Designing a minibinder against a Holliday junction resolvase

How does a helix settle onto a protein surface that is part oily and part charged? That is the problem posed by this site on a Holliday junction resolvase from Lactobacillaceae, where beta strands display hydrophobic side chains among acidic and basic ones.

The target sequence: MFSFDIEPLAQARPRIAPRPYPHIYDPNNVKKYKEELHSLAVQKMKESGLKLFDGALFIKISFYRPIQKSVSKKEHARRSIGHVLPVKKPDLDNYIKSTLDALNGAIWTDDAIIVDMFTRKRYSEQPRIDVEVLEIG

The starting binder, 78 residues long: MSLQMYFDNVDQAVFDAYKAIVNGASNRELDRQARIVNRALRALRRRARRDGSPEARRKLRTAERRHRPAMRAVRRAQ

Folding the sequences together gives this model.
């Protein structure tokens, strides 16, 4: 299991730059998130002595987002123990999109080989991303 | 424990059973994992019956759909 001490960041709408030619790019915060997460994943794979996974994968991903400071102390406590689920934006699919993109070439060769996935988003006082990978084929 | 936590426990138990298969676990360890999955599903079933909501029924159906192939995979690995 990998645990990355990074706040999950959802994929945002790509931007279009007209120069030097028309092309699509990520906003700066999304770009930096993907670069940081990629680097953390490369380091953990190296520390574990693991090579990139290139077979069929069954993965489990859990996104732990921070608890907003603006909520009451009572609501903060309820969120910290898992009694409240994050039912507003960012959407779970956008967390998946940015994170799978970031982990390409770090954990697996291409996310196209992911054939099965369990996923969830949750609140936590310890924002992080937990990833487990099983090569099943 | 919330309904969601019971569901998450089933998801974790199912994933751990596949992990044991992939790691070449002994028949004894595979039996242990199957018992954990069965206990987690029974606990979710009891909690969902107390709840009675459409959400509880949906979560239970999802967990049961994941349970059946996991148990077949465990048996095939033995």
């Amino acid at each position: 299991m990998f645990s990355f001490d990074i706040e999950p960041l959802a994929q945002a709408r790509p931007r279009i730059a007209p120069r030097p030619y028309p092309h699509i790019y990520d906003p700066n915060n999304v770009k930096k998130y993907k670069e940081e997460l990629h680097s953390l994943a490369v380091q953990k794979m190296k520390e574990s002595g693991l090579k990139l996974f290139d077979g069929a994968l069954f993965i489990k991903i859990s996104f732990y987002r921070p608890i907003q400071k603006s909520v009451s102390k009572k609501e903060h406590a309820r969120r910290s123990i898992g009694h409240v689920l994050p039912v507003k934006k960012p959407d779970l699919d956008n967390y998946i999109k940015s994170t799978l993109d970031a982990l390409n070439g770090a954990i697996w060769t291409d996310d196209a080989i992911i054939v099965d996935m369990f996923t969830r988003k949750r609140y936590s006082e310890q924002p992080r991303i937990d990833v487990e990978v099983l090569e099943i084929g | 424990m919330s309904l969601q936590m019971y569901f998450d426990n089933v998801d974790q138990a199912v994933f751990d059973a596949y992990k044991a298969i992939v790691n070449g676990a002994s028949n004894r360890e595979l039996d242990r994992q199957a018992r954990i999955v069965n206990r987690a599903l029974r606990a979710l079933r009891r909690r969902a019956r107390r709840d009675g909501s459409p959400e509880a029924r949906r979560k239970l159906r999802t967990a049961e759909r994941r349970h059946r192939p996991a148990m077949r995979a465990v048996r095939r690995a033995q």

All structures and binding outcomes here are computational predictions, and none has been measured. Each candidate adds mutations to the baseline, the best design up to that point.

1. What does Gln4Asp/Val14Thr do to the starting binder? It is expected to hurt badly. Gln4 originally rests against the target's Leu85 and Arg122, and Val14 against its Phe118. Both replacements are more polar, which may suit the hydrophobic partners poorly, but the candidate has no reliable bound model to inspect.

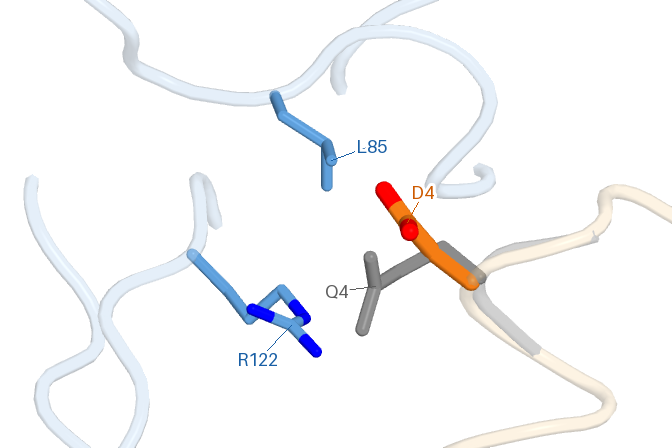
Gln4Asp beside target Leu85 and Arg122, with the old side chain gray, the new one orange and target residues blue. Here and below, any dashes link polar atoms that lie close in one sampled model; only those that persist from model to model count as bonds in the text.

2. How does Asp8Glu/Arg66Lys fare? This pair is expected to help greatly and becomes the baseline. The longer Glu8 keeps the salt bridge to target Arg122 and also reaches target Phe118, while position 66 leaves that ring to pair with target Asp116. The binder shifts, losing its Asp11 bridge to target Arg120 but bringing Val14 and Tyr18 against target Phe58 and Ile136, respectively. Either mutation could be responsible.

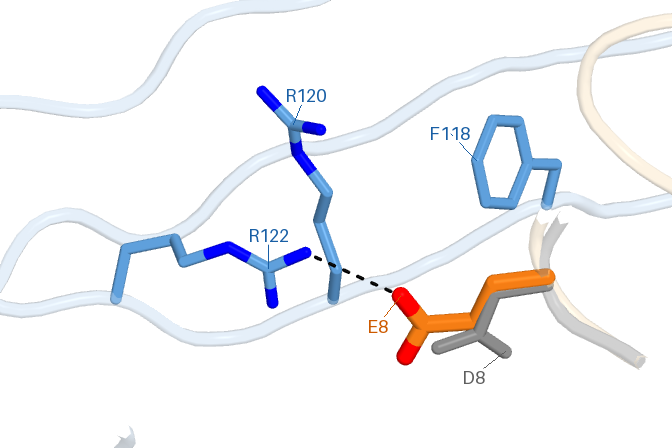
Asp8Glu with target Phe118, Arg120 and Arg122.

3. What about Lys19Ile/Lys66Asn? The change is expected to hurt severely. In the baseline, these lysines form salt bridges with target Glu132 and Asp116. Neither replacement carries a charge, which may be why no convincing complex emerges.

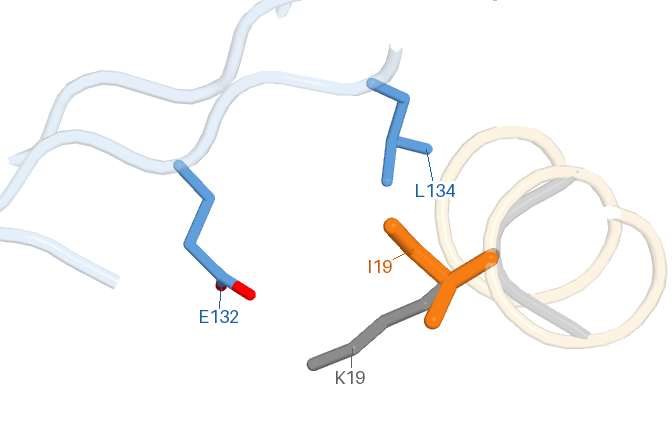
Lys19Ile near target Glu132 and Leu134.

4. Where does Phe15Val/Lys19Val lead? It should hurt a great deal, and the binder can no longer be placed reliably. Phe15 normally nestles among target Phe58, Ile59, Lys60, Glu132 and Leu134. Valine is probably too small to fill that space, and at position 19 it cannot pair with Glu132.

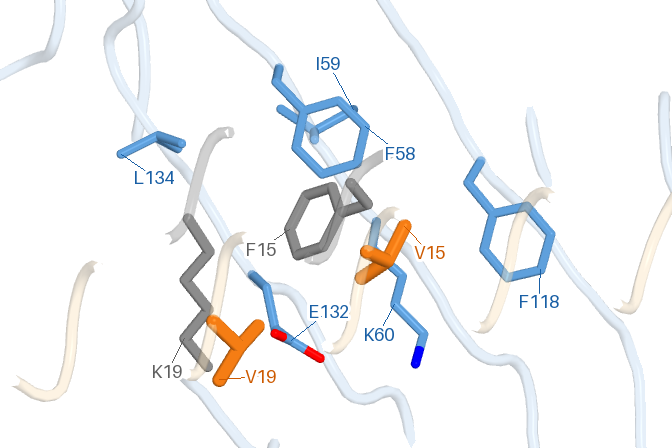
Phe15Val/Lys19Val among target Phe58, Lys60, Glu132 and Leu134.

5. What follows from Met5Ile/Arg28Ser? These mutations are expected to help, and both join the baseline. Met5 only grazes target Leu85 and Arg122, whereas Ile5 settles against the leucine, a plausible hydrophobic match. Position 28 has no lasting target contact before or after, though its contribution cannot be separated out.

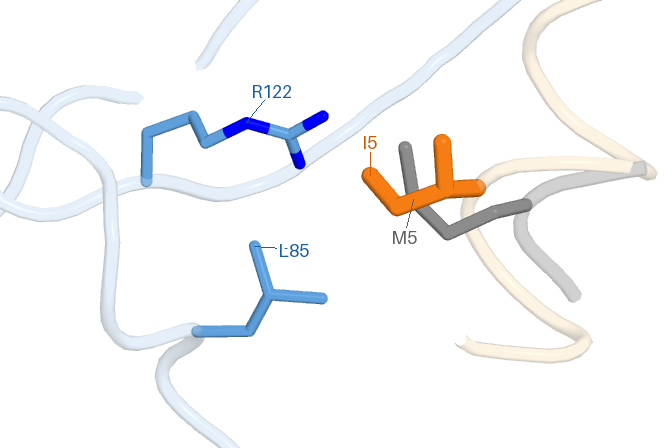
Met5Ile beside target Leu85 and Arg122.

6. How does Gln12Asn/Lys66Glu compare? It is predicted to hurt sharply. Asn12 retains the hydrogen bond to target Lys60 and the contact with target Phe118. Glu66, however, loses the salt bridge to target Asp116 and a hydrogen bond to the backbone of target Met117, making the charge reversal the likelier cause.

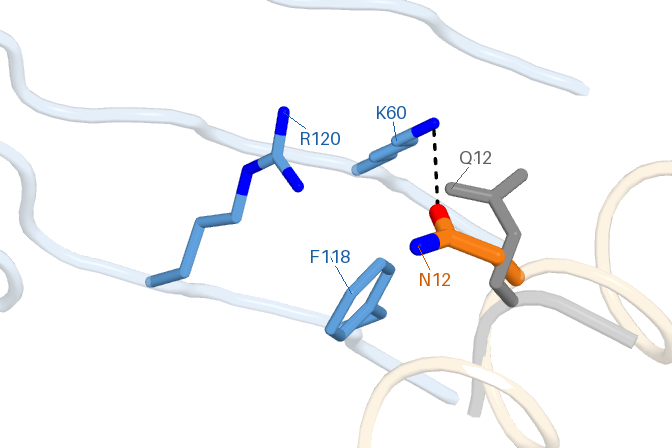
Gln12Asn with target Lys60, Phe118 and Arg120.

7. What happens with Gln4Arg/Tyr18Met? Together they are expected to hurt considerably. Gln4 merely brushes target Leu85, but Tyr18 lies against target Phe58 and Ile136. Losing its broad ring may matter, although without a dependable bound structure that remains a guess.

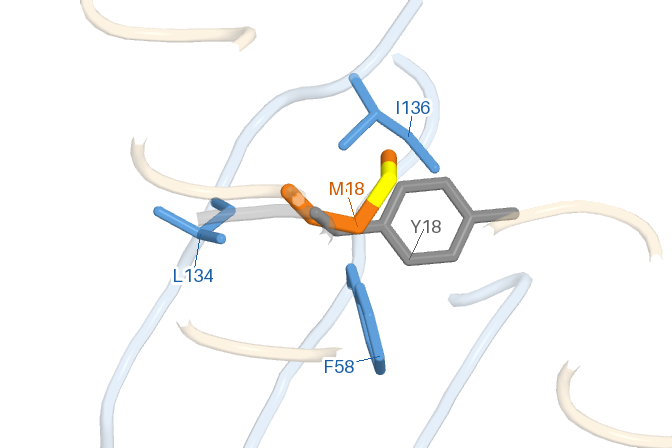
Tyr18Met near target Phe58, Leu134 and Ile136.

8. And Gln4Asp/Val14Asp? This candidate is expected to hurt badly, and it yields no trustworthy placement. Val14 sits against target Phe58, with Gln4 at the edge of target Leu85. An aspartate pressed against either would have to shed water, probably with little in return.

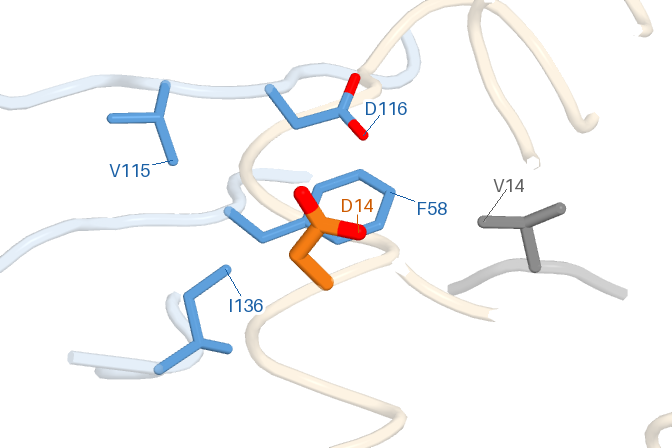
Val14Asp with target Phe58, Val115, Asp116 and Ile136.

9. What is the effect of Gln4Ile/Phe15Trp? The prediction is that it hurts greatly. Ile4 reaches target Leu85, and Trp15 adds contact with target Phe118 and a hydrogen bond to target Glu132. Yet the binder moves: despite gains elsewhere, its Ile5 leaves Leu85, and its Glu8 and Gln12 leave Phe118. The larger ring may disturb the fit, but the contacts alone do not explain so large a loss.

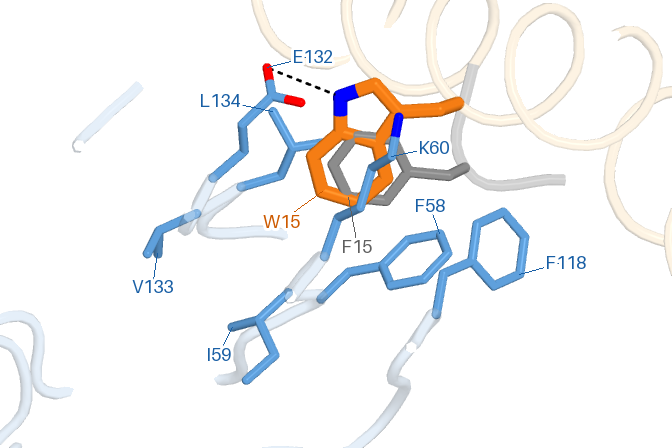
Phe15Trp among target Phe58, Lys60, Phe118, Glu132 and Leu134.

10. How does the binder respond to Glu8Arg/Tyr18His? Both together should hurt substantially. Arg8 puts a positive charge beside target Arg122, presumably turning attraction into repulsion. The smaller His18 keeps target Phe58 but loses target Ile136, and binder Ile5 slips off target Leu85.

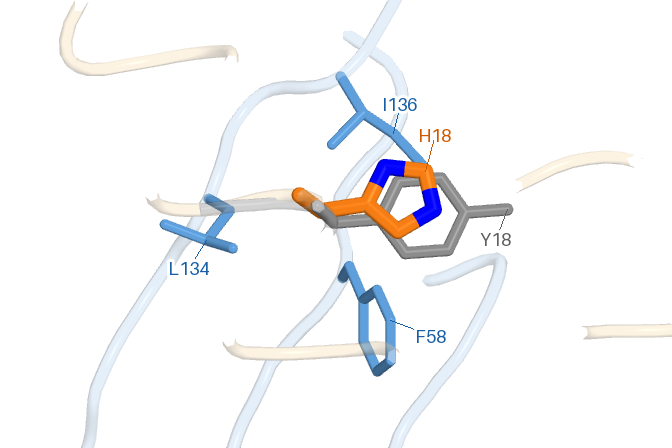
Tyr18His beside target Phe58, Leu134 and Ile136.

11. What comes of Asp11Tyr/Tyr18Ile? It is expected to hurt a lot. Position 11 still meets target Phe118, while Ile18 keeps target Phe58 and trades target Ile136 for Leu134. Lost reach at 18 or extra bulk at 11 could contribute, but these modest contact changes leave the cause unclear.

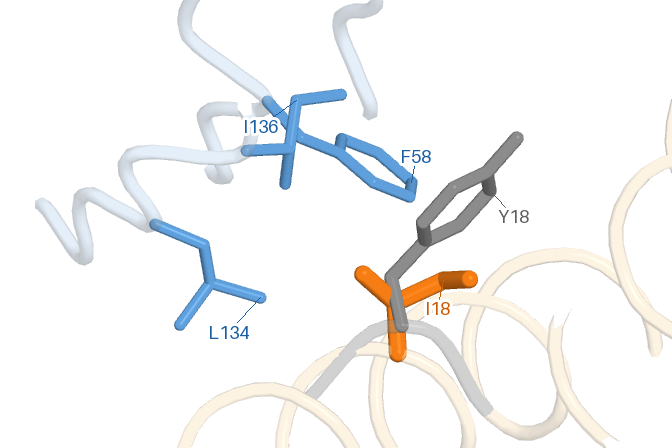
Tyr18Ile with target Phe58, Leu134 and Ile136.

12. What about Glu8Met/Lys66Gln? The pair is expected to hurt severely. The salt bridges to target Arg122 and Asp116 dwindle to glancing contacts, and binder Ile5 loses target Leu85. Both new side chains are fairly long, suggesting that length cannot stand in for charge.

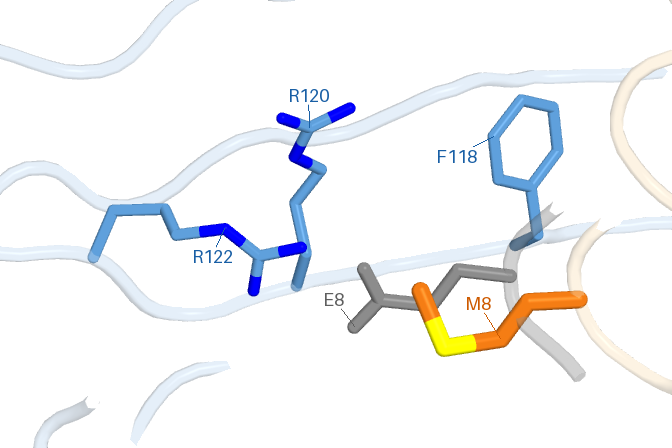
Glu8Met near target Phe118, Arg120 and Arg122.

13. How does Lys19Glu/Val22Ala turn out? It hurts predicted binding heavily. Glu19 still touches target Leu134, but now faces target Glu132 with a like charge, a probable source of repulsion. Ala22 also gives up valine's faint contact with target Glu135 and Ile136.

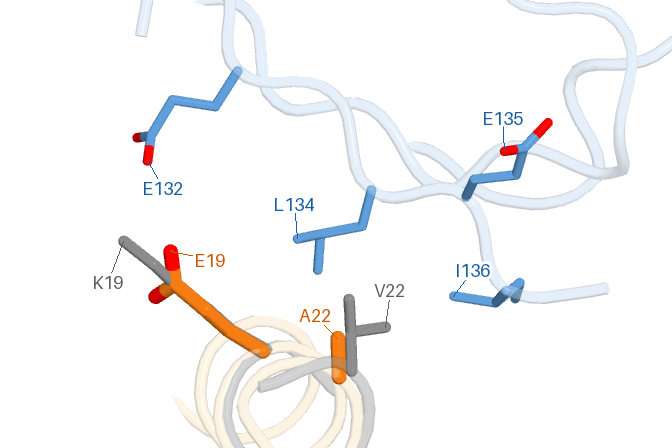
Lys19Glu/Val22Ala with target Glu132, Leu134, Glu135 and Ile136.

14. Where does Glu8Ser/Asp11Thr leave the design? These mutations are expected to hurt markedly. Thr11 stays against target Phe118, but the short, neutral Ser8 only skims that ring and cannot form the salt bridge to target Arg122. That points toward position 8.

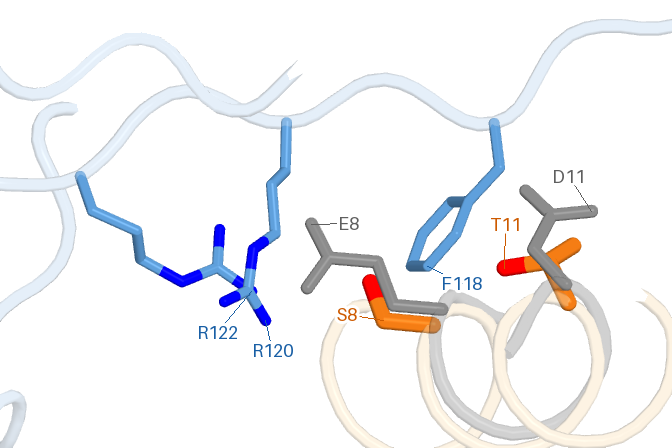
Glu8Ser/Asp11Thr beside target Phe118, Arg120 and Arg122.

15. What does Gln4Thr/Lys66Gly do? It is expected to hurt, though less than the previous candidate. Thr4 drops a marginal contact with target Leu85. Gly66 loses the links to target Asp116 and Met117, and glycine may also loosen the binder's third helix.

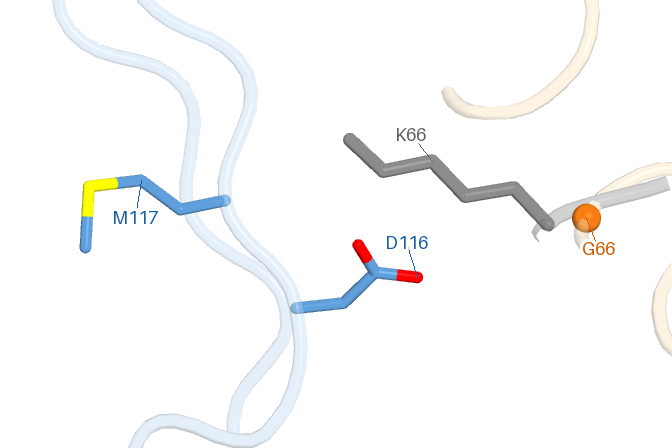
Lys66Gly near target Asp116 and Met117.

16. How does Asp11Leu/Pro69Ala fare? It is expected to help, and both mutations are carried forward. Position 11 touches target Phe118 either way, but leucine plausibly suits an aromatic neighbor better than a charged group does. Position 69 makes no sustained target contact in either form, though replacing proline may steady the third helix. Neither effect is isolated.

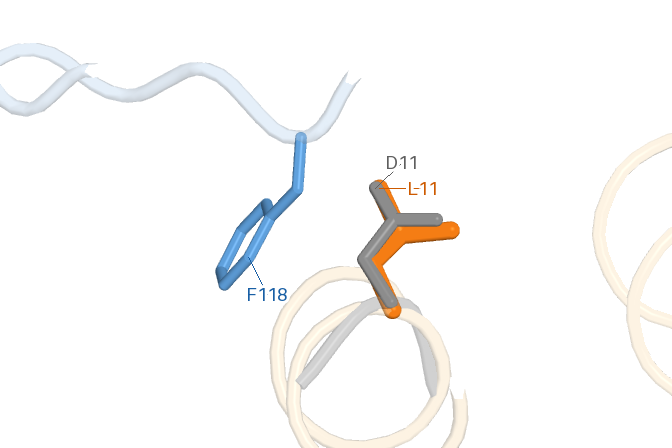
Asp11Leu beside target Phe118.

17. What happens with Leu11Met/Phe15Met? This combination should hurt greatly. Met11 remains on target Phe118, while Met15 gains that residue and loses target Leu134. The binder shifts, and its Glu8 comes off Phe118. A flexible chain may fill position 15 less well than a flat ring.

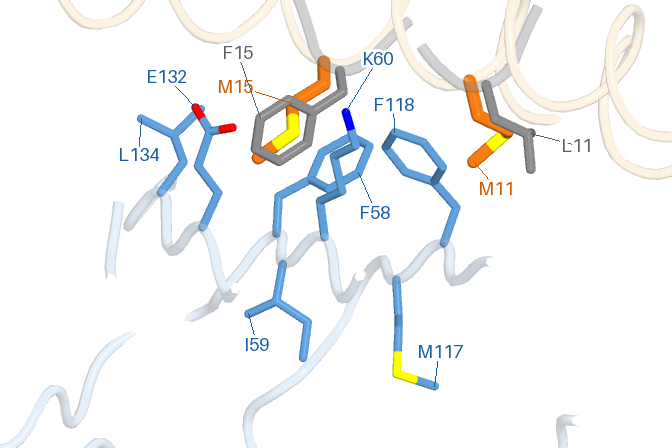
Leu11Met/Phe15Met among target Phe58, Lys60, Phe118, Glu132 and Leu134.

18. And Leu11Met/His67Tyr? It is expected to make little difference, so the baseline stays. Met11 preserves the contact with target Phe118, and neither residue at 67 engages the target consistently. Methionine thus seems tolerated at 11, which implicates Phe15Met in the previous result.

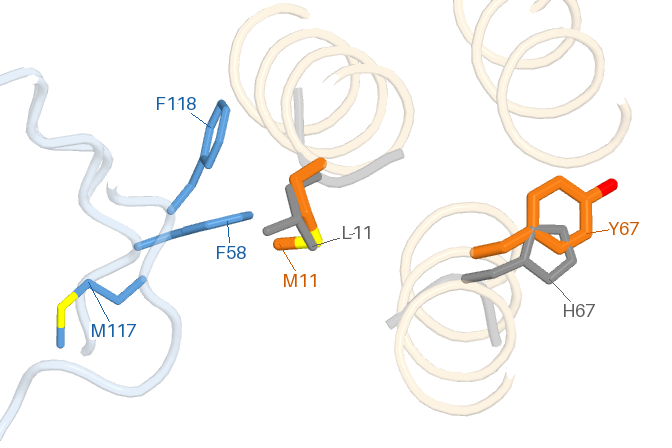
Leu11Met/His67Tyr with target Phe58, Met117 and Phe118.

19. How does Glu8Gln/Lys66Ile compare? The pair is expected to hurt badly, and no credible bound arrangement appears. Glutamine keeps roughly the shape of glutamate, but neither new residue can form the baseline's salt bridges to target Arg122 and Asp116. Lost charge is again a likely explanation.

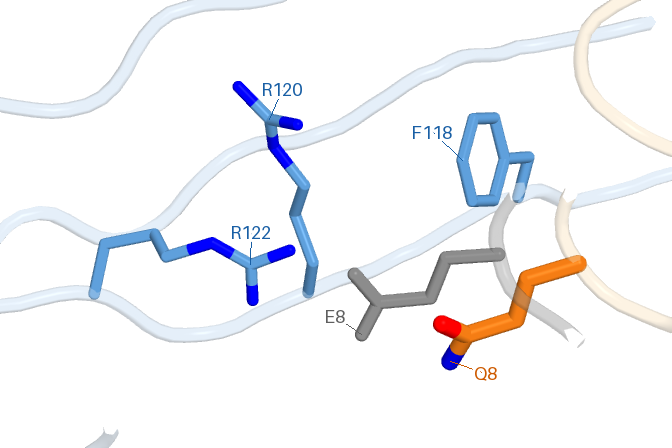
Glu8Gln near target Phe118, Arg120 and Arg122.

The best design is candidate 16, which carries Met5Ile/Asp8Glu/Asp11Leu/Arg28Ser/Arg66Lys/Pro69Ala. Its interface is modelled with confidence, and it is predicted to bind far better than the start.

Its sequence: MSLQIYFENVLQAVFDAYKAIVNGASNSELDRQARIVNRALRALRRRARRDGSPEARRKLRTAERKHRAAMRAVRRAQ

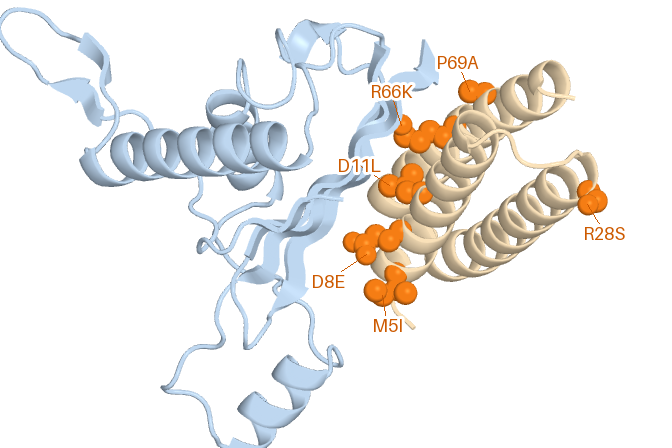
The final complex, with the target pale blue, the binder pale orange and side chains that differ from the start as orange spheres.

What does this target want from a binder? The predictions favor a hydrophobic face along the first helix, centered on Phe15 in the hollow around target Phe58 and Leu134. Binder Val14 and Tyr18 also cover Phe58, while Tyr18 and Val22 reach target Ile136. Leucine or methionine at 11 suits target Phe118, and isoleucine at 5 meets target Leu85.

Around that face, they favor complementary polar groups: glutamate at 8 for target Arg122, lysine at 19 for target Glu132, and lysine at 66 for target Asp116, with binder Gln12 hydrogen bonding to target Lys60. They argue against neutralizing or reversing those charges, making position 14 polar, or replacing Phe15 or Tyr18, even when a substitute adds contacts. Because every candidate changes two residues, each preference for a single position remains an inference.